A minibinder against a putative transposase from Rhodoferax antarcticus

The surface that the binder covers on this putative transposase from Rhodoferax antarcticus consists of two consecutive β-strands and the turn between them, flanked by the amino-terminal loop and part of a helix. It presents backbone groups along a strand edge, several aromatic side chains and a polar turn. The binder is a miniprotein of 87 residues.

Target sequence, possibly a single domain of the protein: MHPGCNIDQVYLCREPIDFRKAINGLSALVEQELGLSPFASALYVFTNRRHTQLKALYWHRNGFCLWQKRLEADQFAWPVDAKAPTASCSLHEFGWLLEGFDLSKNTPHKTLNFARVS

Starting binder sequence: GLEALENAGNLIFPPVLFAPPGEGEKFIYEPKNPFTEEEVEYGIEYIRTFSPEDKAAAKRGLEQMVKSTDNPEIKRQFRRLIKAAEQ

This is the structural model for those sequences.
């Protein structure tokens, strides 16, 4: 059995966050603001106001992981056009975001789902 | 980076642990408890399958984790994995 180690879903948090938040602050944000479990088989992704940095939070077996990427001269093409607090995508689509691809402009072939757990 | 996340389901340790941060990247892992001996032995054997380039990368990532980890038993376990990467 693979105890939730696969990333089934990527959730991109639409609103910028205070980048002083680390694992404890971001896991609380997932529960309190997104209404999702930070222990799910999911990657929760956040950006700063300038979209120049990204933090990706996930649970792996016995602990939280936080991966961070900063762009020196460029910005992430963040999905800002939604009513929901998150956009969802596949891990492969997340790879495209990391390369600067704008998922919202190119999504006639891929649907961004805003994952607000009702 | 991303390839490590895509392979996470098969590994006891988070795969980004073995891939050092690239330019402009940082990785933090906060395990809640020390690993079992079986888990450490699995990690050692896994690292032994790495190419020399991947072993060097894993060593760099694990060294960062030793610096950021507060639990001395977990530090010792990471150092055992570093030894495997050095062989």
């Amino acid at each position: 059995m693979h105890p939730g180690c696969n990333i089934d879903q990527v959730y991109l948090c639409r609103e910028p966050i205070d980048f002083r938040k680390a694992i404890n602050g971001l896991s609380a944000l997932v529960e309190q603001e997104l209404g999702l479990s930070p222990f799910a088989s999911a990657l929760y992704v956040f950006t700063n106001r300038r979209h120049t940095q990204l933090k990706a939070l996930y649970w792996h077996r016995n602990g939280f992981c936080l991966w961070q990427k900063r762009l020196e001269a460029d910005q992430f093409a963040w999905p800002v056009d939604a009513k929901a607090p998150t956009a969802s995508c596949s891990l492969h689509e997340f790879g495209w975001l990391l390369e600067g691809f704008d998922l919202s402009k190119n999504t006639p072939h891929k649907t961004l789902n805003f994952a607000r757990v009702s | 980076g991303l390839e490590a996340l895509e392979n996470a389901g098969n590994l006891i340790f988070p795969p980004v642990l073995f891939a050092p941060p690239g330019e402009g990247e940082k990785f933090i892992y906060e395990p809640k408890n020390p690993f079992t001996e079986e888990e450490v032995e699995y990690g050692i054997e896994y690292i032994r399958t790495f190419s020399p380039e991947d072993k060097a990368a894993a060593k760099r990532g694990l060294e960062q984790m030793v610096k950021s980890t507060d639990n001395p038993e977990i530090k010792r376990q990471f150092r055992r994995l570093i030894k495997a990467a050095e062989q």

None of these binders has been made or assayed, and all structures and effects on binding are predictions.

In the starting model, binder residues 24 to 32 run antiparallel to target residues 70 to 62, joined by backbone hydrogen bonds. The binder's Phe27 lies against target Cys65 and Trp67, while its first helix and the following loop reach target Tyr58, His60 and neighbouring residues. Each candidate is derived from, and compared with, the best design so far, called the reference.

With aspartate in place of the binder's Lys32, predicted affinity for the target falls steeply. The lysine rests against target Trp59 and shares a backbone hydrogen bond with Asn62, whereas the candidate cannot be placed reliably on the target. Aspartate probably brings a negative charge, and too little hydrocarbon, to an indole ring that suits a long side chain. Lys32 stays in the reference.

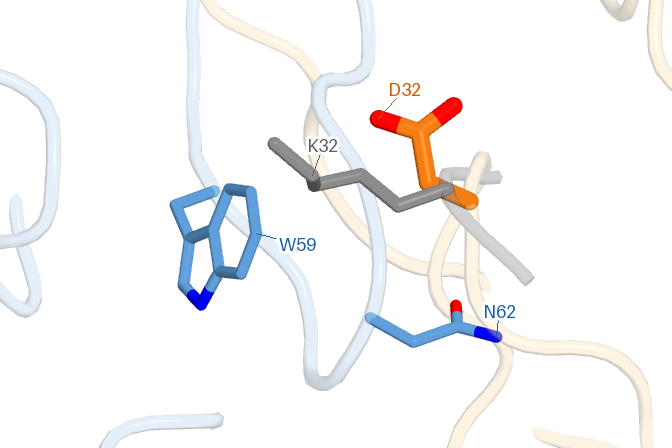
Aspartate (new side chain, orange) in place of Lys32 (old side chain, gray), laid onto the earlier pose, with target Trp59 and Asn62 in blue. Throughout, dashed lines are the polar contacts of just the one model drawn; the text counts only contacts that most of the models share.

Introducing valine in place of Lys26, arginine in place of Lys32 and glutamate in place of Gln64 increases the binder's predicted affinity, and this candidate becomes the reference. Val26 keeps the backbone bond to target Gln68, Arg32 keeps the contacts with target Trp59 and Asn62, and binder position 64 has no lasting contact before or after. The pose shifts, and binder Ile12 leaves target His60 and Arg61. Valine favours strands and arginine sits well on aromatic rings, but no single mutation can be credited.

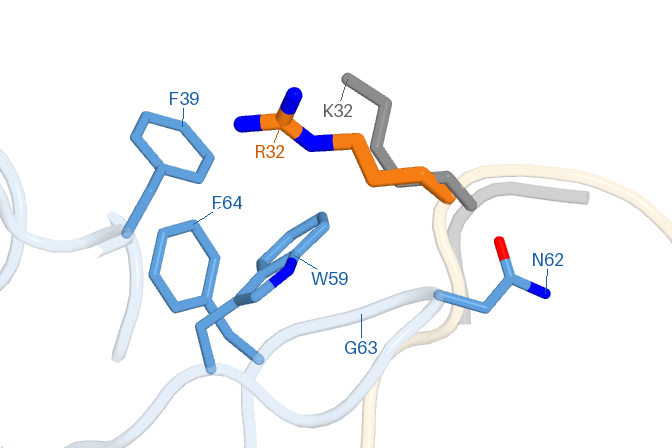
Arginine in place of Lys32, with target Phe39, Trp59, Asn62 and Phe64.

The candidate with tryptophan in place of Asn33, leucine in place of Pro34 and glutamine in place of Glu39 comes out far behind the reference in computed affinity. In the reference, the Asn33 backbone bonds to target Asn62, Pro34 grazes that same residue, and Glu39 forms a salt bridge with target Arg61. All three mutations thus affect residues facing the target's turn, but the resulting pose is uncertain and their effects cannot be separated.

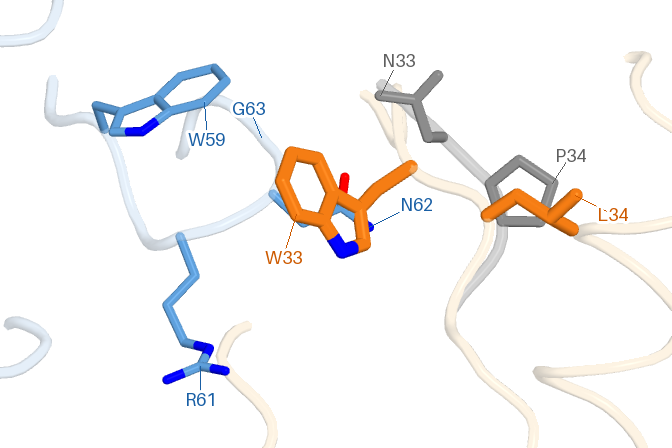
Tryptophan in place of Asn33 and leucine in place of Pro34, laid onto the earlier pose near target Trp59, Arg61 and Asn62.

When alanine is put in place of the binder's Glu39, with nothing else altered, predicted affinity drops sharply. No dependable pose emerges. Alanine has no carboxylate to offer target Arg61, which suggests that the salt bridge helps to hold the binder's second helix against the turn.

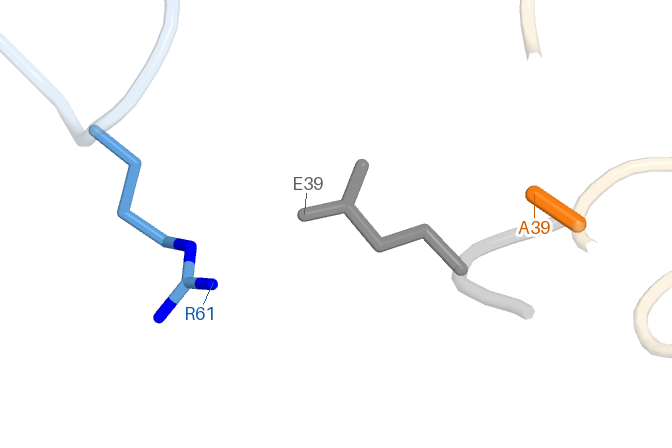
Alanine in place of Glu39, laid onto the earlier pose beside target Arg61.

Introducing glutamine in place of Pro34 greatly decreases the binder's modelled affinity. The proline only brushes target Asn62, so its contacts do not explain why the candidate lacks a well-defined pose. Its ring may restrain the loop so that binder residues 32 and 33 present their backbones to that asparagine.

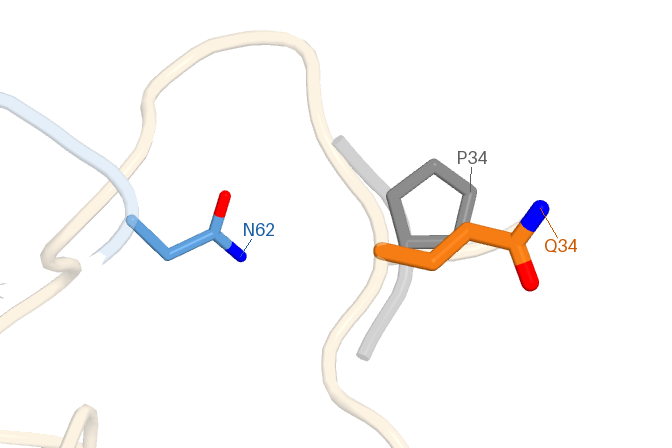
Glutamine in place of Pro34, laid onto the earlier pose beside target Asn62.

Set against the reference, the candidate with glutamine in place of Val16 comes out ahead in predicted affinity. Valine makes only glancing contact with target His2, Pro3 and Tyr58, whereas the longer, polar glutamine forms a hydrogen bond with Tyr58. The pose also shifts, bringing binder Leu5 against that tyrosine, so the gain may reflect the new bond, the new seating or both. Gln16 is carried forward.

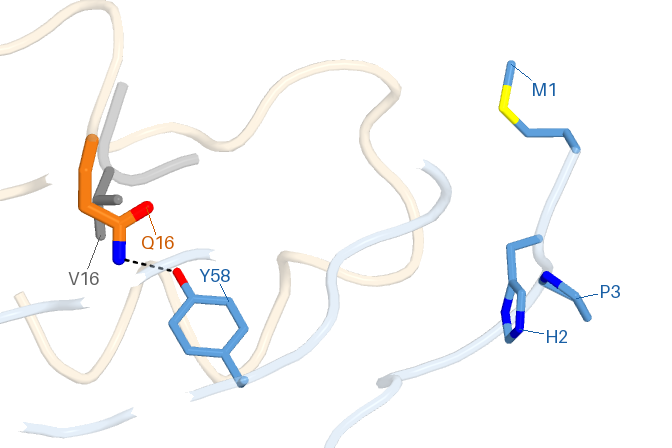
Glutamine in place of Val16, with target Met1, His2, Pro3 and Tyr58.

When the binder receives tyrosine in place of Phe13, asparagine in place of Gln16 and glycine in place of Val26, its expected affinity falls. Tyr13 settles against target Cys5, where phenylalanine had merely skimmed His60, but the shorter Asn16 loses the bond to target Tyr58. Gly26 retains the backbone bond to target Gln68, although glycine generally makes a strand less stable. Either of the last two mutations could outweigh the new contact, and the reference stands.

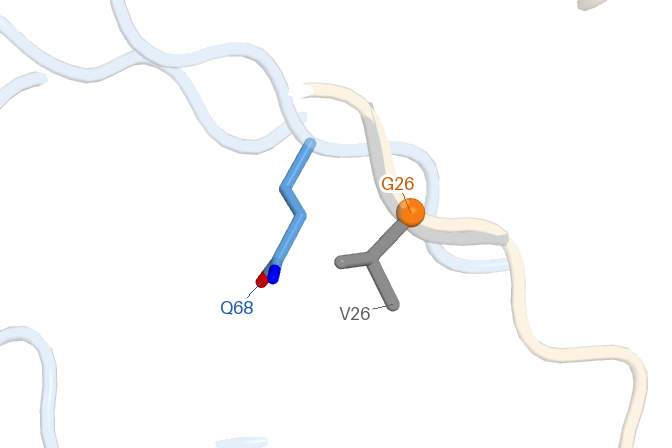
Glycine in place of Val26, with target Gln68.

Introducing glutamine in place of Leu5 raises the binder's predicted affinity and gives a new reference. The leucine lies against target Tyr58 and Leu91, yet the glutamine has no persistent partner. Elsewhere, binder Leu11 gains a backbone hydrogen bond with target Gly4, and both Leu11 and Pro15 close onto that glycine. Binder Gln16 loses its bond to target Tyr58, while Glu25 and Arg32 lose packing against target Lys69 and Phe64, respectively. The benefit appears to be indirect, perhaps a better fit to the target's amino-terminal loop.

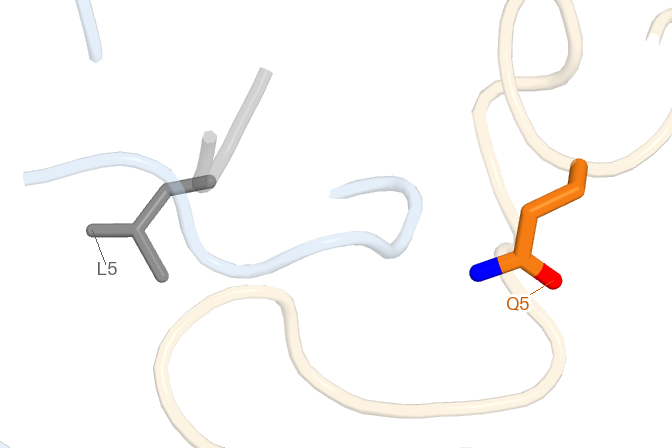
Glutamine in place of Leu5, with the old binder laid onto the new pose and no target residue near enough to be drawn.

The computed affinity of the candidate with leucine in place of Phe27 comes out behind that of the reference. Leucine still meets target Cys65 and Trp67, but probably matches the tryptophan less well than a flat aromatic ring does. Binder Leu11 and Pro15 also withdraw from target Gly4, and new contacts with target Met1 and Lys69 apparently do not compensate.

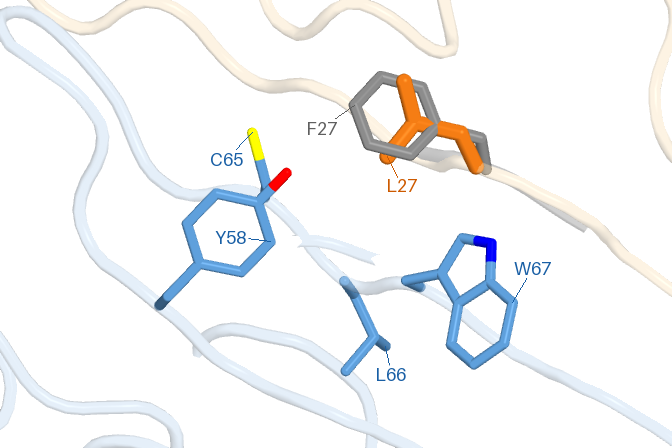
Leucine in place of Phe27, with target Tyr58, Cys65, Leu66 and Trp67.

With tryptophan in place of the binder's Glu39, predicted affinity falls a long way. The salt bridge to target Arg61 is no longer possible, and the binder's position becomes uncertain. An indole can stack against arginine, but here it seems no substitute for an opposite charge.

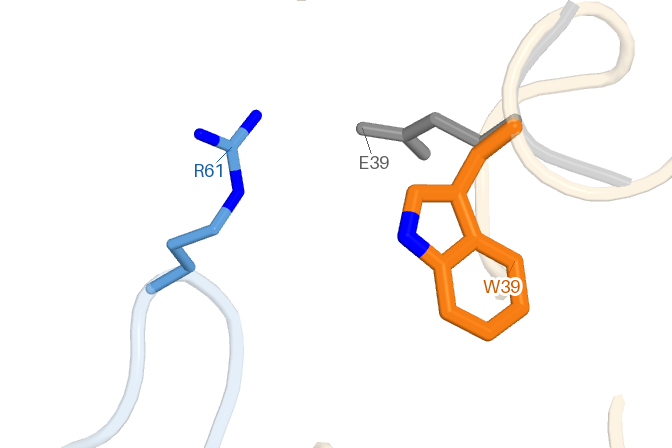
Tryptophan in place of Glu39, laid onto the earlier pose beside target Arg61.

Introducing leucine in place of Glu39 severely lowers the binder's expected affinity. Again there is no trustworthy model of the complex. Leucine is close to glutamate in bulk but cannot pair with target Arg61, so filling the space appears insufficient.

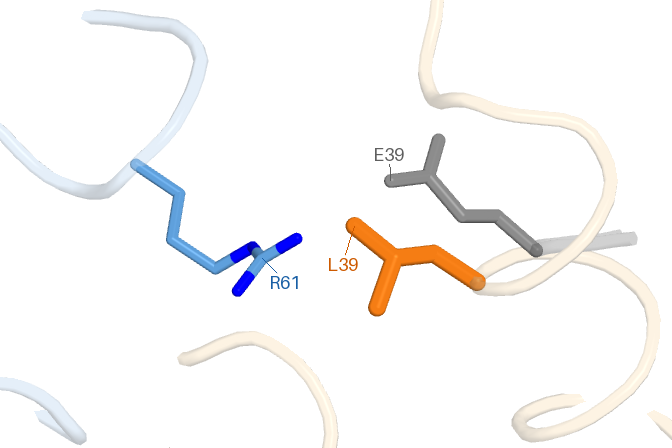
Leucine in place of Glu39, laid onto the earlier pose beside target Arg61.

The candidate with serine in place of Phe35 trails the reference by a wide margin in predicted affinity. Serine forms a hydrogen bond with target Asn62, which phenylalanine scarcely reaches, and other contacts appear at target His60, Arg61 and Lys69. However, binder Leu11 parts from target Gly4, and binder Arg32 from target Phe39. The ring may support the binder's own fold, a role that an added hydrogen bond would not replace.

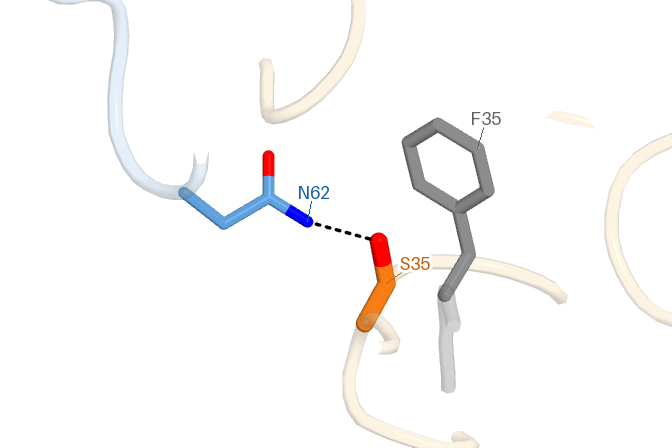
Serine in place of Phe35, with target Asn62.

When phenylalanine is put in place of the binder's Leu11, modelled affinity holds about level. Phenylalanine still lies against target Gly4 but lacks the leucine's backbone bonds to Gly4 and His60, while binder Glu25 regains its packing against target Lys69. These changes may roughly cancel, and the reference keeps Leu11.

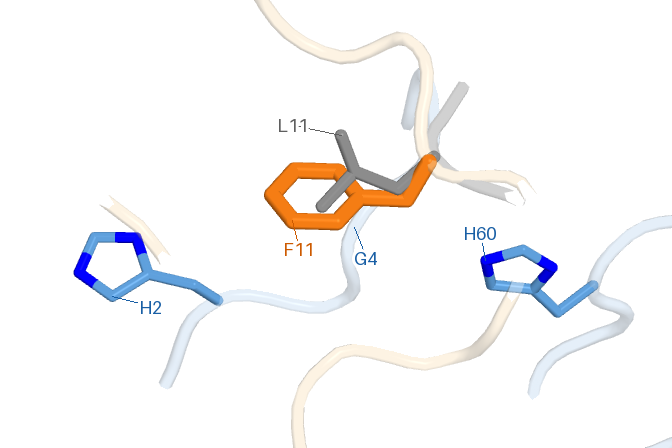
Phenylalanine in place of Leu11, with target His2, Gly4 and His60.

Introducing asparagine in place of Phe27 together with aspartate in place of Glu39 greatly reduces the binder's predicted affinity. The candidate has no reliable pose. Asparagine removes the ring that covers target Cys65 and Trp67, while aspartate keeps the charge but may be too short to reach target Arg61. Either mutation, or both, could be responsible.

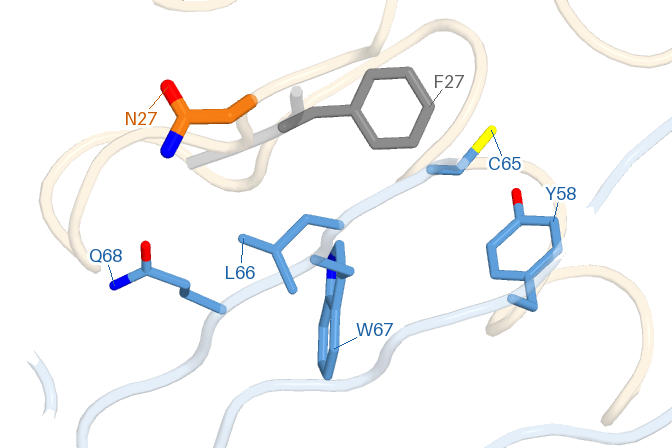
Asparagine in place of Phe27, with target Tyr58, Cys65, Leu66, Trp67 and Gln68.

In computed affinity, the candidate with isoleucine in place of Arg32 comes out far behind the reference. Arginine lies along target Phe39 and Trp59 while its backbone bonds to Asn62; with isoleucine, the arrangement of the complex is in doubt. Taken with the aspartate result, this suggests a need for length, flexibility or positive charge, all of which lysine and arginine supply.

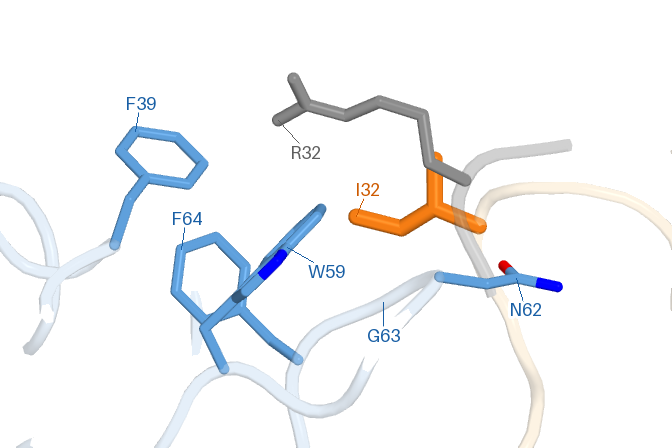
Isoleucine in place of Arg32, laid onto the earlier pose near target Phe39, Trp59, Asn62 and Phe64.

With lysine in place of Gln16 and valine in place of Ile28, the binder's predicted affinity rises, and both mutations enter the reference. Position 16 exchanges a hydrogen bond to the backbone of target His2 for contact with Trp67, whose ring suits lysine's long chain. Val28 keeps the backbone bond to target Leu66 but gives up the isoleucine's packing there. Binder Glu25 gains a hydrogen bond to target Trp67, and binder Arg32 leaves target Phe39, bonding to Asn24 and resting on Phe64. Neither mutation is examined alone, so the gain belongs to the pair.

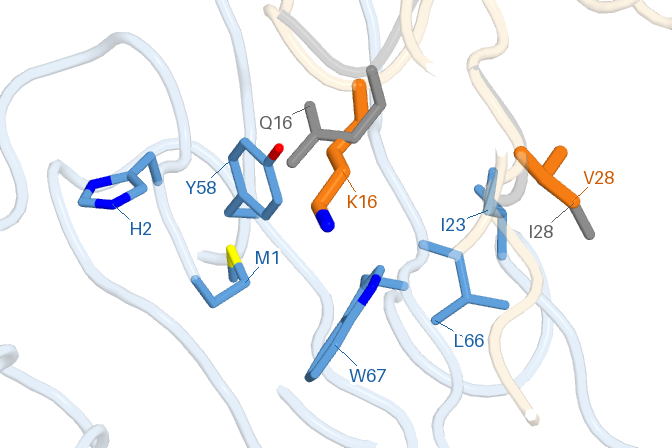
Lysine in place of Gln16 and valine in place of Ile28, with target His2, Ile23, Tyr58, Leu66 and Trp67.

Introducing methionine in place of Val28 sharply decreases the binder's modelled affinity. The valine's backbone bonds to target Leu66 in the middle of the paired strand, and the candidate cannot be positioned with any certainty. Isoleucine and valine both branch at the β-carbon, which favours an extended backbone; methionine lacks that branch and may also be too long for the site.

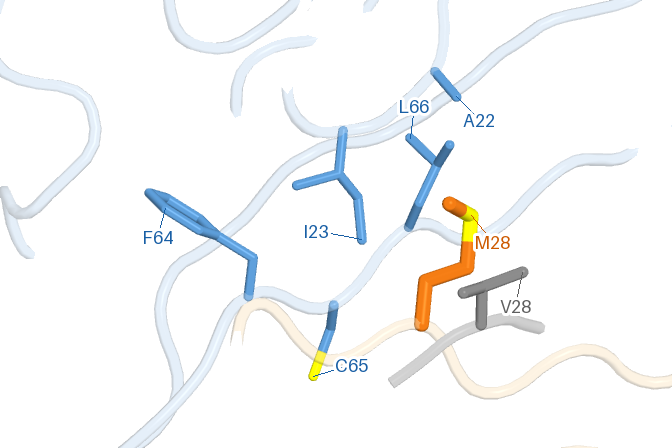
Methionine in place of Val28, laid onto the earlier pose near target Ala22, Ile23, Phe64 and Leu66.

The predicted affinity of the candidate with arginine in place of Glu30 falls far short of that of the reference. Arginine preserves the contact with target Ile23 and the backbone bond to Phe64, and adds a hydrogen bond to Asn24. The pose shifts, however: binder Phe27 reaches target Tyr58, while Leu11 and Pro15 lose target Gly4 and Pro3, respectively. Reversing a charge so near the binder's own Arg32 may contribute to this displacement.

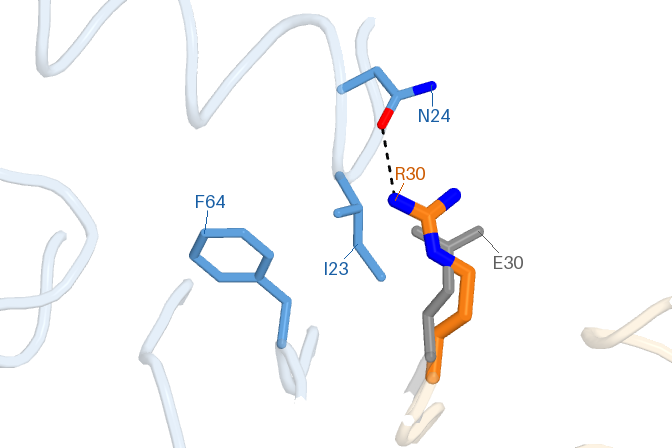
Arginine in place of Glu30, with target Ile23, Asn24 and Phe64.

The best design overall is therefore the candidate that introduces Lys16 and Val28, and it also carries Gln5, Val26, Arg32 and Glu64. Its interface is modelled with confidence, and its predicted affinity is far above that of the starting binder.

Final binder sequence: GLEAQENAGNLIFPPKLFAPPGEGEVFVYEPRNPFTEEEVEYGIEYIRTFSPEDKAAAKRGLEEMVKSTDNPEIKRQFRRLIKAAEQ

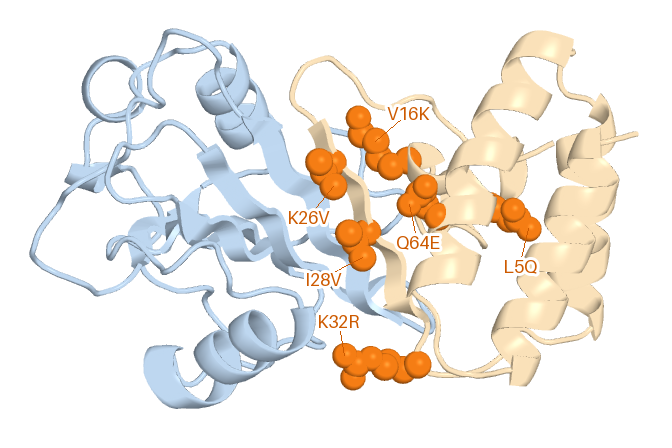
The whole final complex, with the target in pale blue, the binder in pale orange and the side chains that differ from the start as orange spheres.

Against this target, the predictions favour a binder strand paired with target residues 62 to 70, with a β-branched residue at binder position 28 and phenylalanine at 27 over target Cys65 and Trp67. Valine at 26 and lysine at 16 belong to this arrangement, although each is supported only in combination with other mutations. Around the target's turn, the favoured binder has a long, basic side chain at 32 against target Trp59 and glutamate at 39 opposite target Arg61, and it retains Glu30, Pro34 and Phe35. At the target's amino terminus, the models favour a large hydrophobic residue at binder position 11 against target Gly4, a contact that appears with glutamine at binder position 5. They disfavour uncharged residues at binder position 39, aspartate or isoleucine at 32, methionine at 28 and arginine at 30, and they caution against replacing a loop residue merely because it makes little contact with the target.